# Changing an antibody's side chains against Ecp2

The target was the Ecp2 effector protein domain-containing protein from Ophiocordyceps, possibly just one domain of it.

Target sequence: MRPFFVLICSLVLAEGRILRPKSYSRFFPTKQTRANITDTAQMEKRDYNTAHCSGPDPASIKVIREGINYLSSLGGPPFLPQGPGSCSRVSCSWNSAIWLCNDNPSTLLISNWPDVARSAQRIVDACSELKTDGGRVKGYSIEPGGWRVVIGHTVC

Starting antibody Fv, numbered sequentially along each chain: VH: EVQLVESGGVVVQPGGSLRLSCAASGFNISDYNMSWVRQAPGKGLEWVSLILVVGNIKYYADSVKGRFTISRDNSKNSLYLQMSSLRAEDTALYYCASVYYDYDSARPTGMDVWGKGTTVTVSS VL: DIQMTQSPSSLSASVGDRVTITCQASQVIYFHLNWYQQKPGKAPKLLIYDASSLHTGVPSRFSGSGSGTDFTFTISSLQPEDIATYYCQQAHKFPWTFGPGTKVDIK

The two are predicted to dock like this:
């Protein structure tokens, strides 16, 4: 009379990394596949703190600037699930998105959101085709500590 | 069944110290961000403290900073609030709660599972 | 610190009425607003997170909307079991702060 309690005892076992099955989402990100990351990642060895202007379809510069302001205002540090290739879509509006990706095999705590926002801004500064709000931007920036930011178009 | 049960609330004199406990069952406390919230008699809710799973990073309301310490003991599946230099305005019902972390947006969200509370009375 | 206000402080309504409560933040909190229900003598219960997302198991008569600084909580058809105090809470910046609450009674 014992097989019935295994599920209860292991209710939160899989969540030892501060992860639960998602039941709440608004402005919800979709995890980006490793395939997209792999295509851009092959050129990134030891190229930290530099923007790379290749990647998915381009996003609106205006919307991305609003997303950067949003990220700069967040409290607490971002915490990412185990990688490699685990991406959180930390800003998405009007089909323009910013992803934050963990390339470490472990979970990752990033010091603060302003560091993420600065990484996104680096992409905007280096990779914008037009300097006005009507312009487009895409790219990624690889950071020390094994994380990166990606900017591009996606359905929100 | 998932539960949180607080204990340790008593009457204590001003300037005194007290440790509250919050025992979890039906889940591992090591997997969740945890929070303390208090409610003075006849008043609204006041957030007190939060402890993150990662790095045991801790946050406090200004009214308790320097006097209260949040901690956890994963081997006992328990959350604690060590209170010192207690004041009359610390009189309240103290709740513990679990905090859901939405990894898709990389931030904590709502306080999901709540205990029943334990009463602390600070009186001369 | 981000100060939260709620309006009204209390209300009485009949069963079946539409009830609306507003919440205002002193600074932009984007969508990072939660709504809680506290029935007399009970612990708070999360109803809505991130302004408009309904928590699991919460009846569909409850809803939330808004962003930035102005938020609205609605009960589309008030039921007897909805007698409670309702709190908004911002989760954008530490310290987290609650509104003062809105007491809802049945006439």

All structures and outcomes here are model predictions, untested by experiment.

## Light-chain F94V

Light-chain F94, in CDR-L3, only grazed target G76. Changing it to valine was predicted to diminish binding sharply. The variant had no reliable pose, and the starting design remained the incumbent, the best so far. So faint a contact hardly explains the loss, though the ring may have supported neighbouring loops.

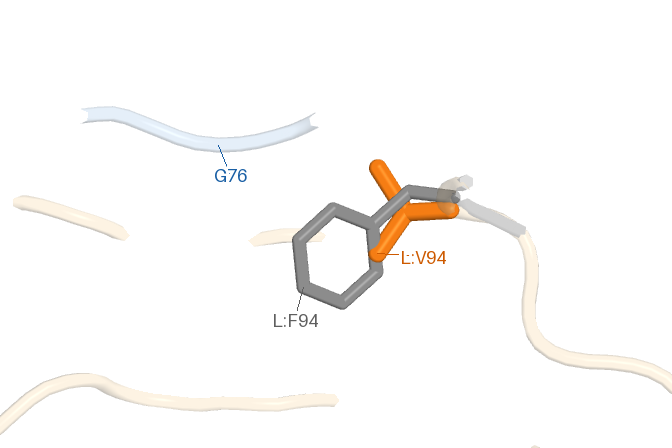
Light-chain F94V overlaid on the earlier pose near target G76, with the old side chain gray, the new one orange and target residues blue. Each close-up shows one of several predicted models, with close polar atoms joined by dashes; the description keeps to bonds found in a majority of the models.

## Heavy-chain D31W

Heavy-chain D31, in CDR-H1, had no lasting contact with the target. With tryptophan there, predicted affinity decreased steeply. No convincing pose emerged, perhaps because the bulky ring was hard to accommodate.

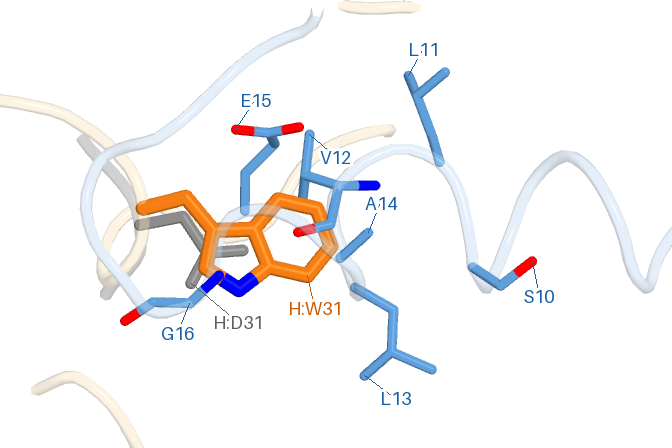
Heavy-chain D31W overlaid on the earlier pose, with target S10 through G16.

## Heavy-chain F27M

Heavy-chain F27, also in CDR-H1, made no consistent target contact. Methionine left the modelled interaction about as strong as before. The pose shifted, but M27 did not engage the target either, and the change was not kept.

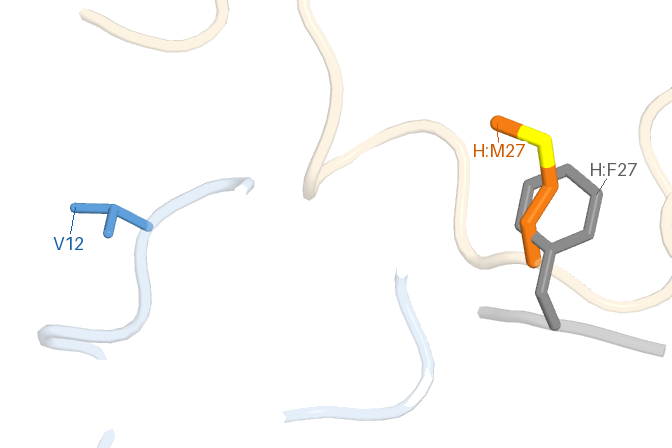
Heavy-chain F27M with target V12.

## Light-chain Y49N

The light-chain framework residue Y49 rested against target Y24. Predicted affinity held roughly level with asparagine in its place. The pose moved and the contact disappeared, suggesting that this aromatic pairing was dispensable. The incumbent stayed.

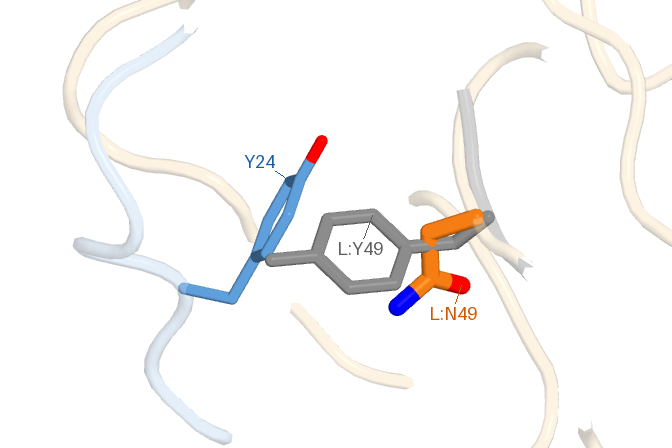
Light-chain Y49N and target Y24, with the old binder overlaid on the new pose.

## Heavy-chain L52M

Heavy-chain L52, in CDR-H2, lay against P77 in a target loop. Methionine was predicted to boost binding, and this variant became the incumbent. M52 still met P77, in an adjusted pose. Its flexible, unbranched side chain may have fitted the proline ring better than leucine did.

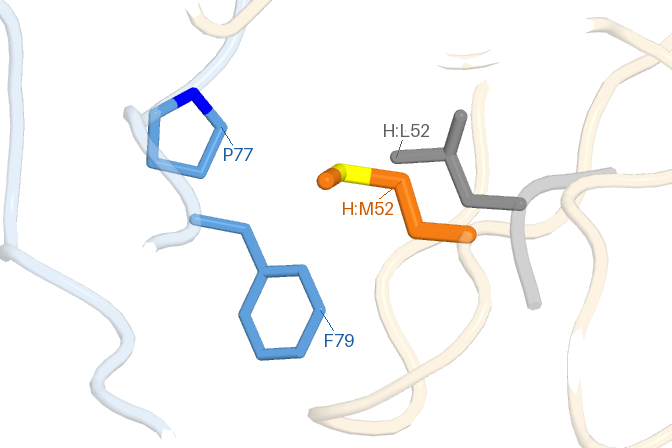
Heavy-chain L52M with target P77 and F79.

## Heavy-chain D102H + D104L + light-chain Y49L

In CDR-H3, heavy-chain D102 touched target Y24, while D104 formed a backbone-to-backbone hydrogen bond with target R89. Light-chain Y49 now had no stable contact. The modelled interaction got much weaker, and no dependable pose was found. Removing both aspartates may have disturbed the loop's shape, but no single change could be blamed.

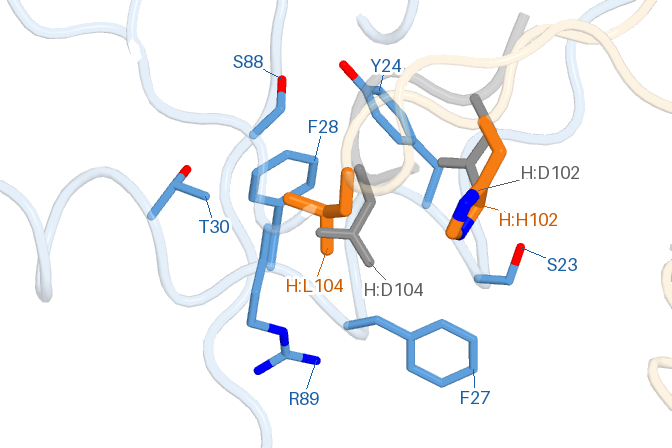
Heavy-chain D102H + D104L overlaid on the earlier pose, with target residues including Y24, S88 and R89.

## Heavy-chain F27Y + D102S + light-chain H92G

Heavy-chain F27 lacked a regular target contact, and D102 sat against target Y24. Light-chain H92, in CDR-L3, hydrogen-bonded to target S73, nestled against S73 and L74, and made a backbone hydrogen bond with G75. Together, the changes were predicted to diminish binding greatly. The model could not place the variant reliably. Glycine would remove the side-chain contacts and loosen the backbone, a plausible cause that was not isolated.

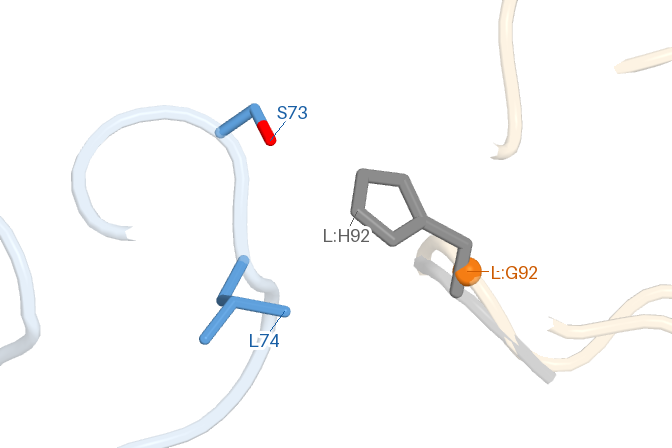
Light-chain H92G overlaid on the earlier pose, with target S73 and L74.

## Heavy-chain P108F + light-chain H32L + H92F

Heavy-chain P108, in CDR-H3, had no persistent target contact. Light-chain H32, in CDR-L1, touched and hydrogen-bonded to target Y70, while light-chain H92 held target S73 through G75. Predicted affinity increased, and all three changes entered the incumbent.

In the shifted pose, heavy-chain F108 brushed target G75 and G76, and light-chain L32 leaned on Y70. Light-chain F92 covered target Y70, S73 and L74 and kept the backbone bond to G75. Nonpolar packing at this helix end may have outweighed the lost hydrogen bonds, though the credit belongs to the set.

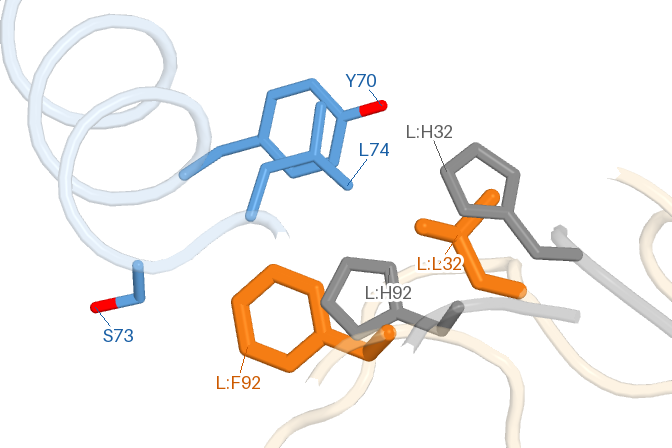
Light-chain H32L + H92F with target Y70, S73 and L74.

## Light-chain Y30K + T56M

Light-chain Y30, in CDR-L1, lay against target Y70, whereas T56, in CDR-L2, had no steady partner. The pair made the modelled interaction far weaker. No credible pose remained. Lysine may have been a poor substitute for the ring against Y70, but T56M could also have contributed.

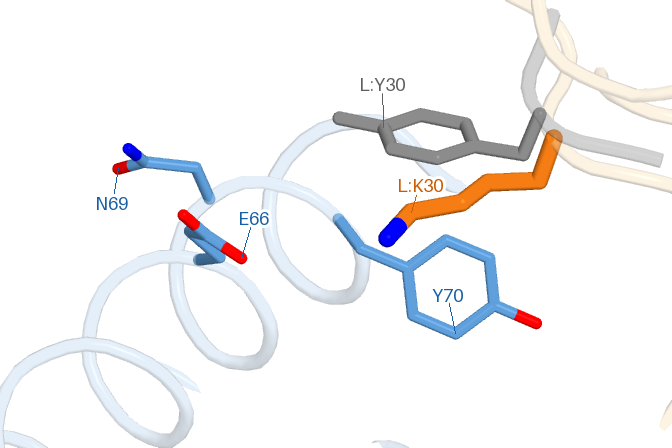
Light-chain Y30K with target E66, N69 and Y70.

## Heavy-chain Y100W + light-chain Y30K

Heavy-chain Y100, in CDR-H3, had no lasting target contact in the incumbent, and light-chain Y30 rested on target Y70. Predicted affinity decreased sharply, again without a trustworthy pose. Two such losses cast suspicion on Y30K, although it was never tried alone.

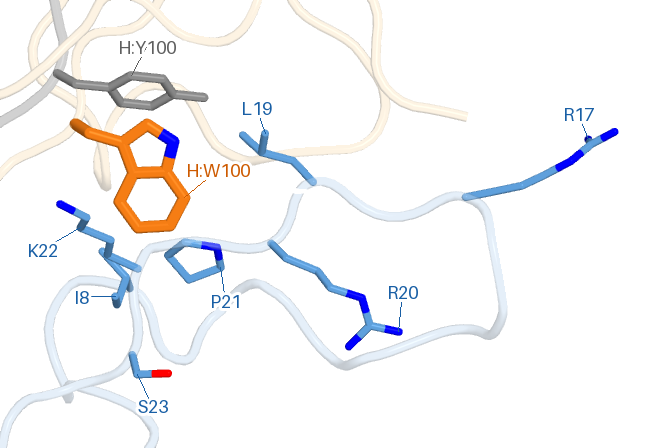
Heavy-chain Y100W with target residues including R17, R20 and K22.

## Heavy-chain M52L + light-chain F92H

This variant restored two starting residues. Heavy-chain M52 had been touching target P77, and light-chain F92 spanned target Y70, S73, L74 and G75. The modelled interaction got weaker, so the incumbent stood.

As the pose moved, heavy-chain L52 retained P77 and light-chain F31 picked up Y70. Light-chain H92 hydrogen-bonded to target S73 but lost the other partners. That suggests phenylalanine's broader coverage mattered, although undoing L52M could itself explain the decline.

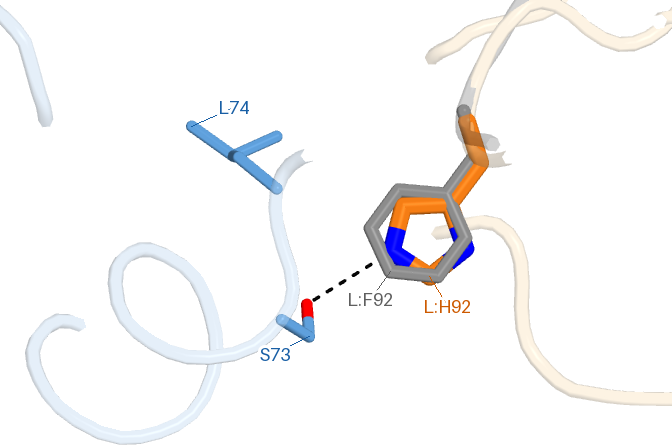
Light-chain F92H and target S73 and L74, with the old binder overlaid on the new pose.

## Heavy-chain D102G + D104Y + A106W

In heavy-chain CDR-H3, D102 now lacked a stable contact, D104 shared a backbone hydrogen bond with target R89, and A106 touched target W113. These changes were predicted to diminish binding substantially.

The pose shifted. Heavy-chain W106 reached target S88, V90 and W113, and light-chain F31 met Y70. However, heavy-chain G102 found no partner, Y104 only skimmed target R89, and Y101 and Y103 both lost target F79. The added bulk or the glycine's flexibility may have displaced the loop, costing more than the new contacts repaid.

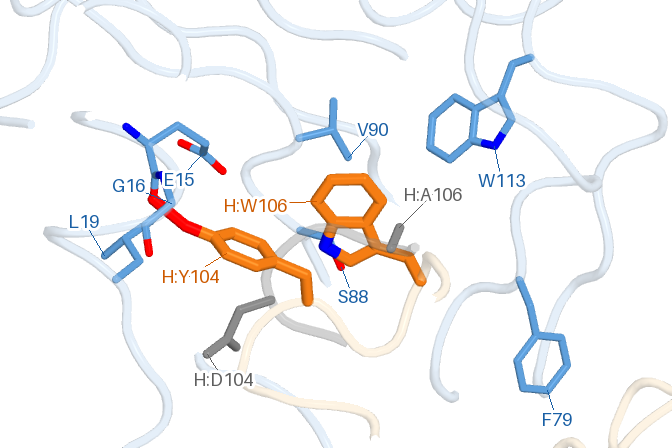
Heavy-chain D104Y + A106W with target residues including F79, S88, V90 and W113, the old binder overlaid on the new pose.

## Heavy-chain I57V + Y59N + F108R

In CDR-H2, heavy-chain I57 touched target P77 and L109, and Y59 lay over G76. Heavy-chain F108 grazed target G75 and G76. Predicted affinity decreased markedly, and the variant had no settled pose. Trimming two side chains and adding a charge probably suited this largely nonpolar patch poorly, though their effects could not be separated.

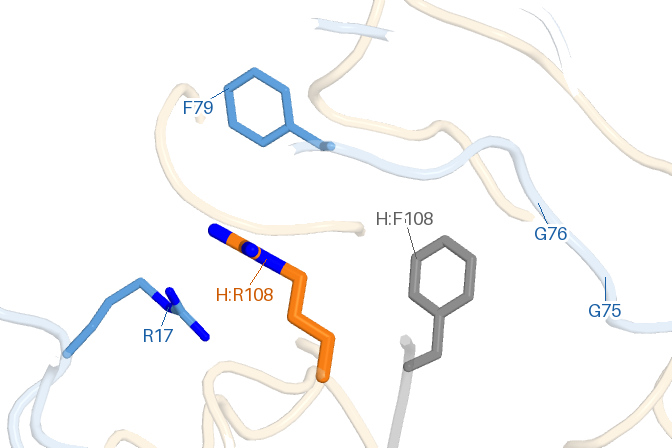
Heavy-chain F108R overlaid on the earlier pose, with target R17, G75, G76 and F79.

## Heavy-chain V54P + G110Y

Heavy-chain V54, in CDR-H2, sat against target F79 and L109, while G110, in CDR-H3, had no regular contact. The modelled interaction got stronger, making this variant the incumbent.

Heavy-chain P54 kept both partners, Y110 gained none, and F108 settled onto target G76 as the pose adjusted. Both changes restrict the backbone and may have steadied their loops, but neither was tried alone.

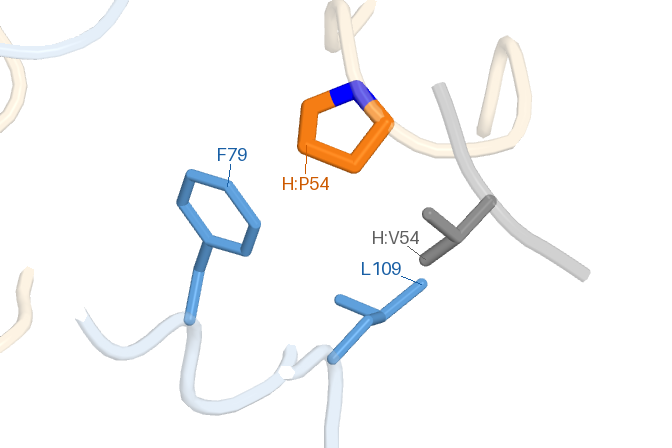
Heavy-chain V54P with target F79 and L109.

## The resulting design

That last variant was the best overall, with a confidently modelled interface and much higher predicted affinity than the start. It carried heavy-chain L52M + V54P + P108F + G110Y and light-chain H32L + H92F.

Final sequence: VH: EVQLVESGGVVVQPGGSLRLSCAASGFNISDYNMSWVRQAPGKGLEWVSLIMVPGNIKYYADSVKGRFTISRDNSKNSLYLQMSSLRAEDTALYYCASVYYDYDSARFTYMDVWGKGTTVTVSS VL: DIQMTQSPSSLSASVGDRVTITCQASQVIYFLLNWYQQKPGKAPKLLIYDASSLHTGVPSRFSGSGSGTDFTFTISSLQPEDIATYYCQQAFKFPWTFGPGTKVDIK

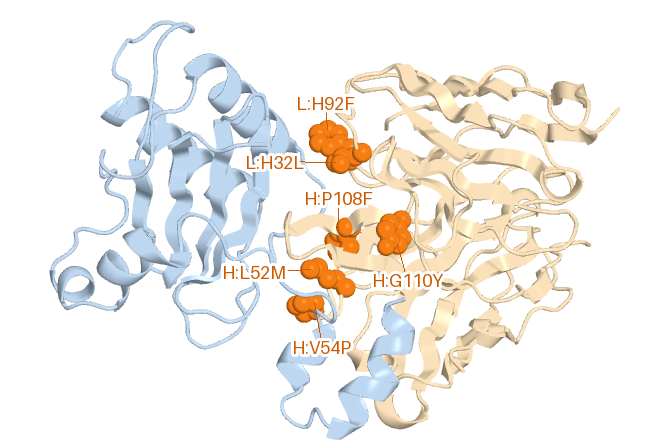
The final complex, with the target pale blue, the binder pale orange and changed side chains as orange spheres.

## What this target wants

The predictions favor nonpolar coverage from target Y70 through P81. At the helix end, that means tyrosine at light-chain 30, leucine at 32 and phenylalanine at 92, with phenylalanine at 94 beside target G75. Against target G76, P77, F79 and L109, they favor heavy-chain methionine at 52, proline at 54, isoleucine at 57 and aromatic rings at 59 and 108. Only L52M improved predicted binding as a lone change, so most of these preferences rest on combinations.

They also favor preserving heavy-chain Y101, Y103 and D104, which hydrogen-bonded to target F79, S88 and R89 respectively, and keeping A106 small beside target W113. The changes to avoid are shrinking light-chain F94, putting tryptophan at heavy-chain 31 and, less certainly, introducing light-chain Y30K or replacing heavy-chain D102. Extra contacts are not expected to help if they cost CDR-H3 its hold on target F79.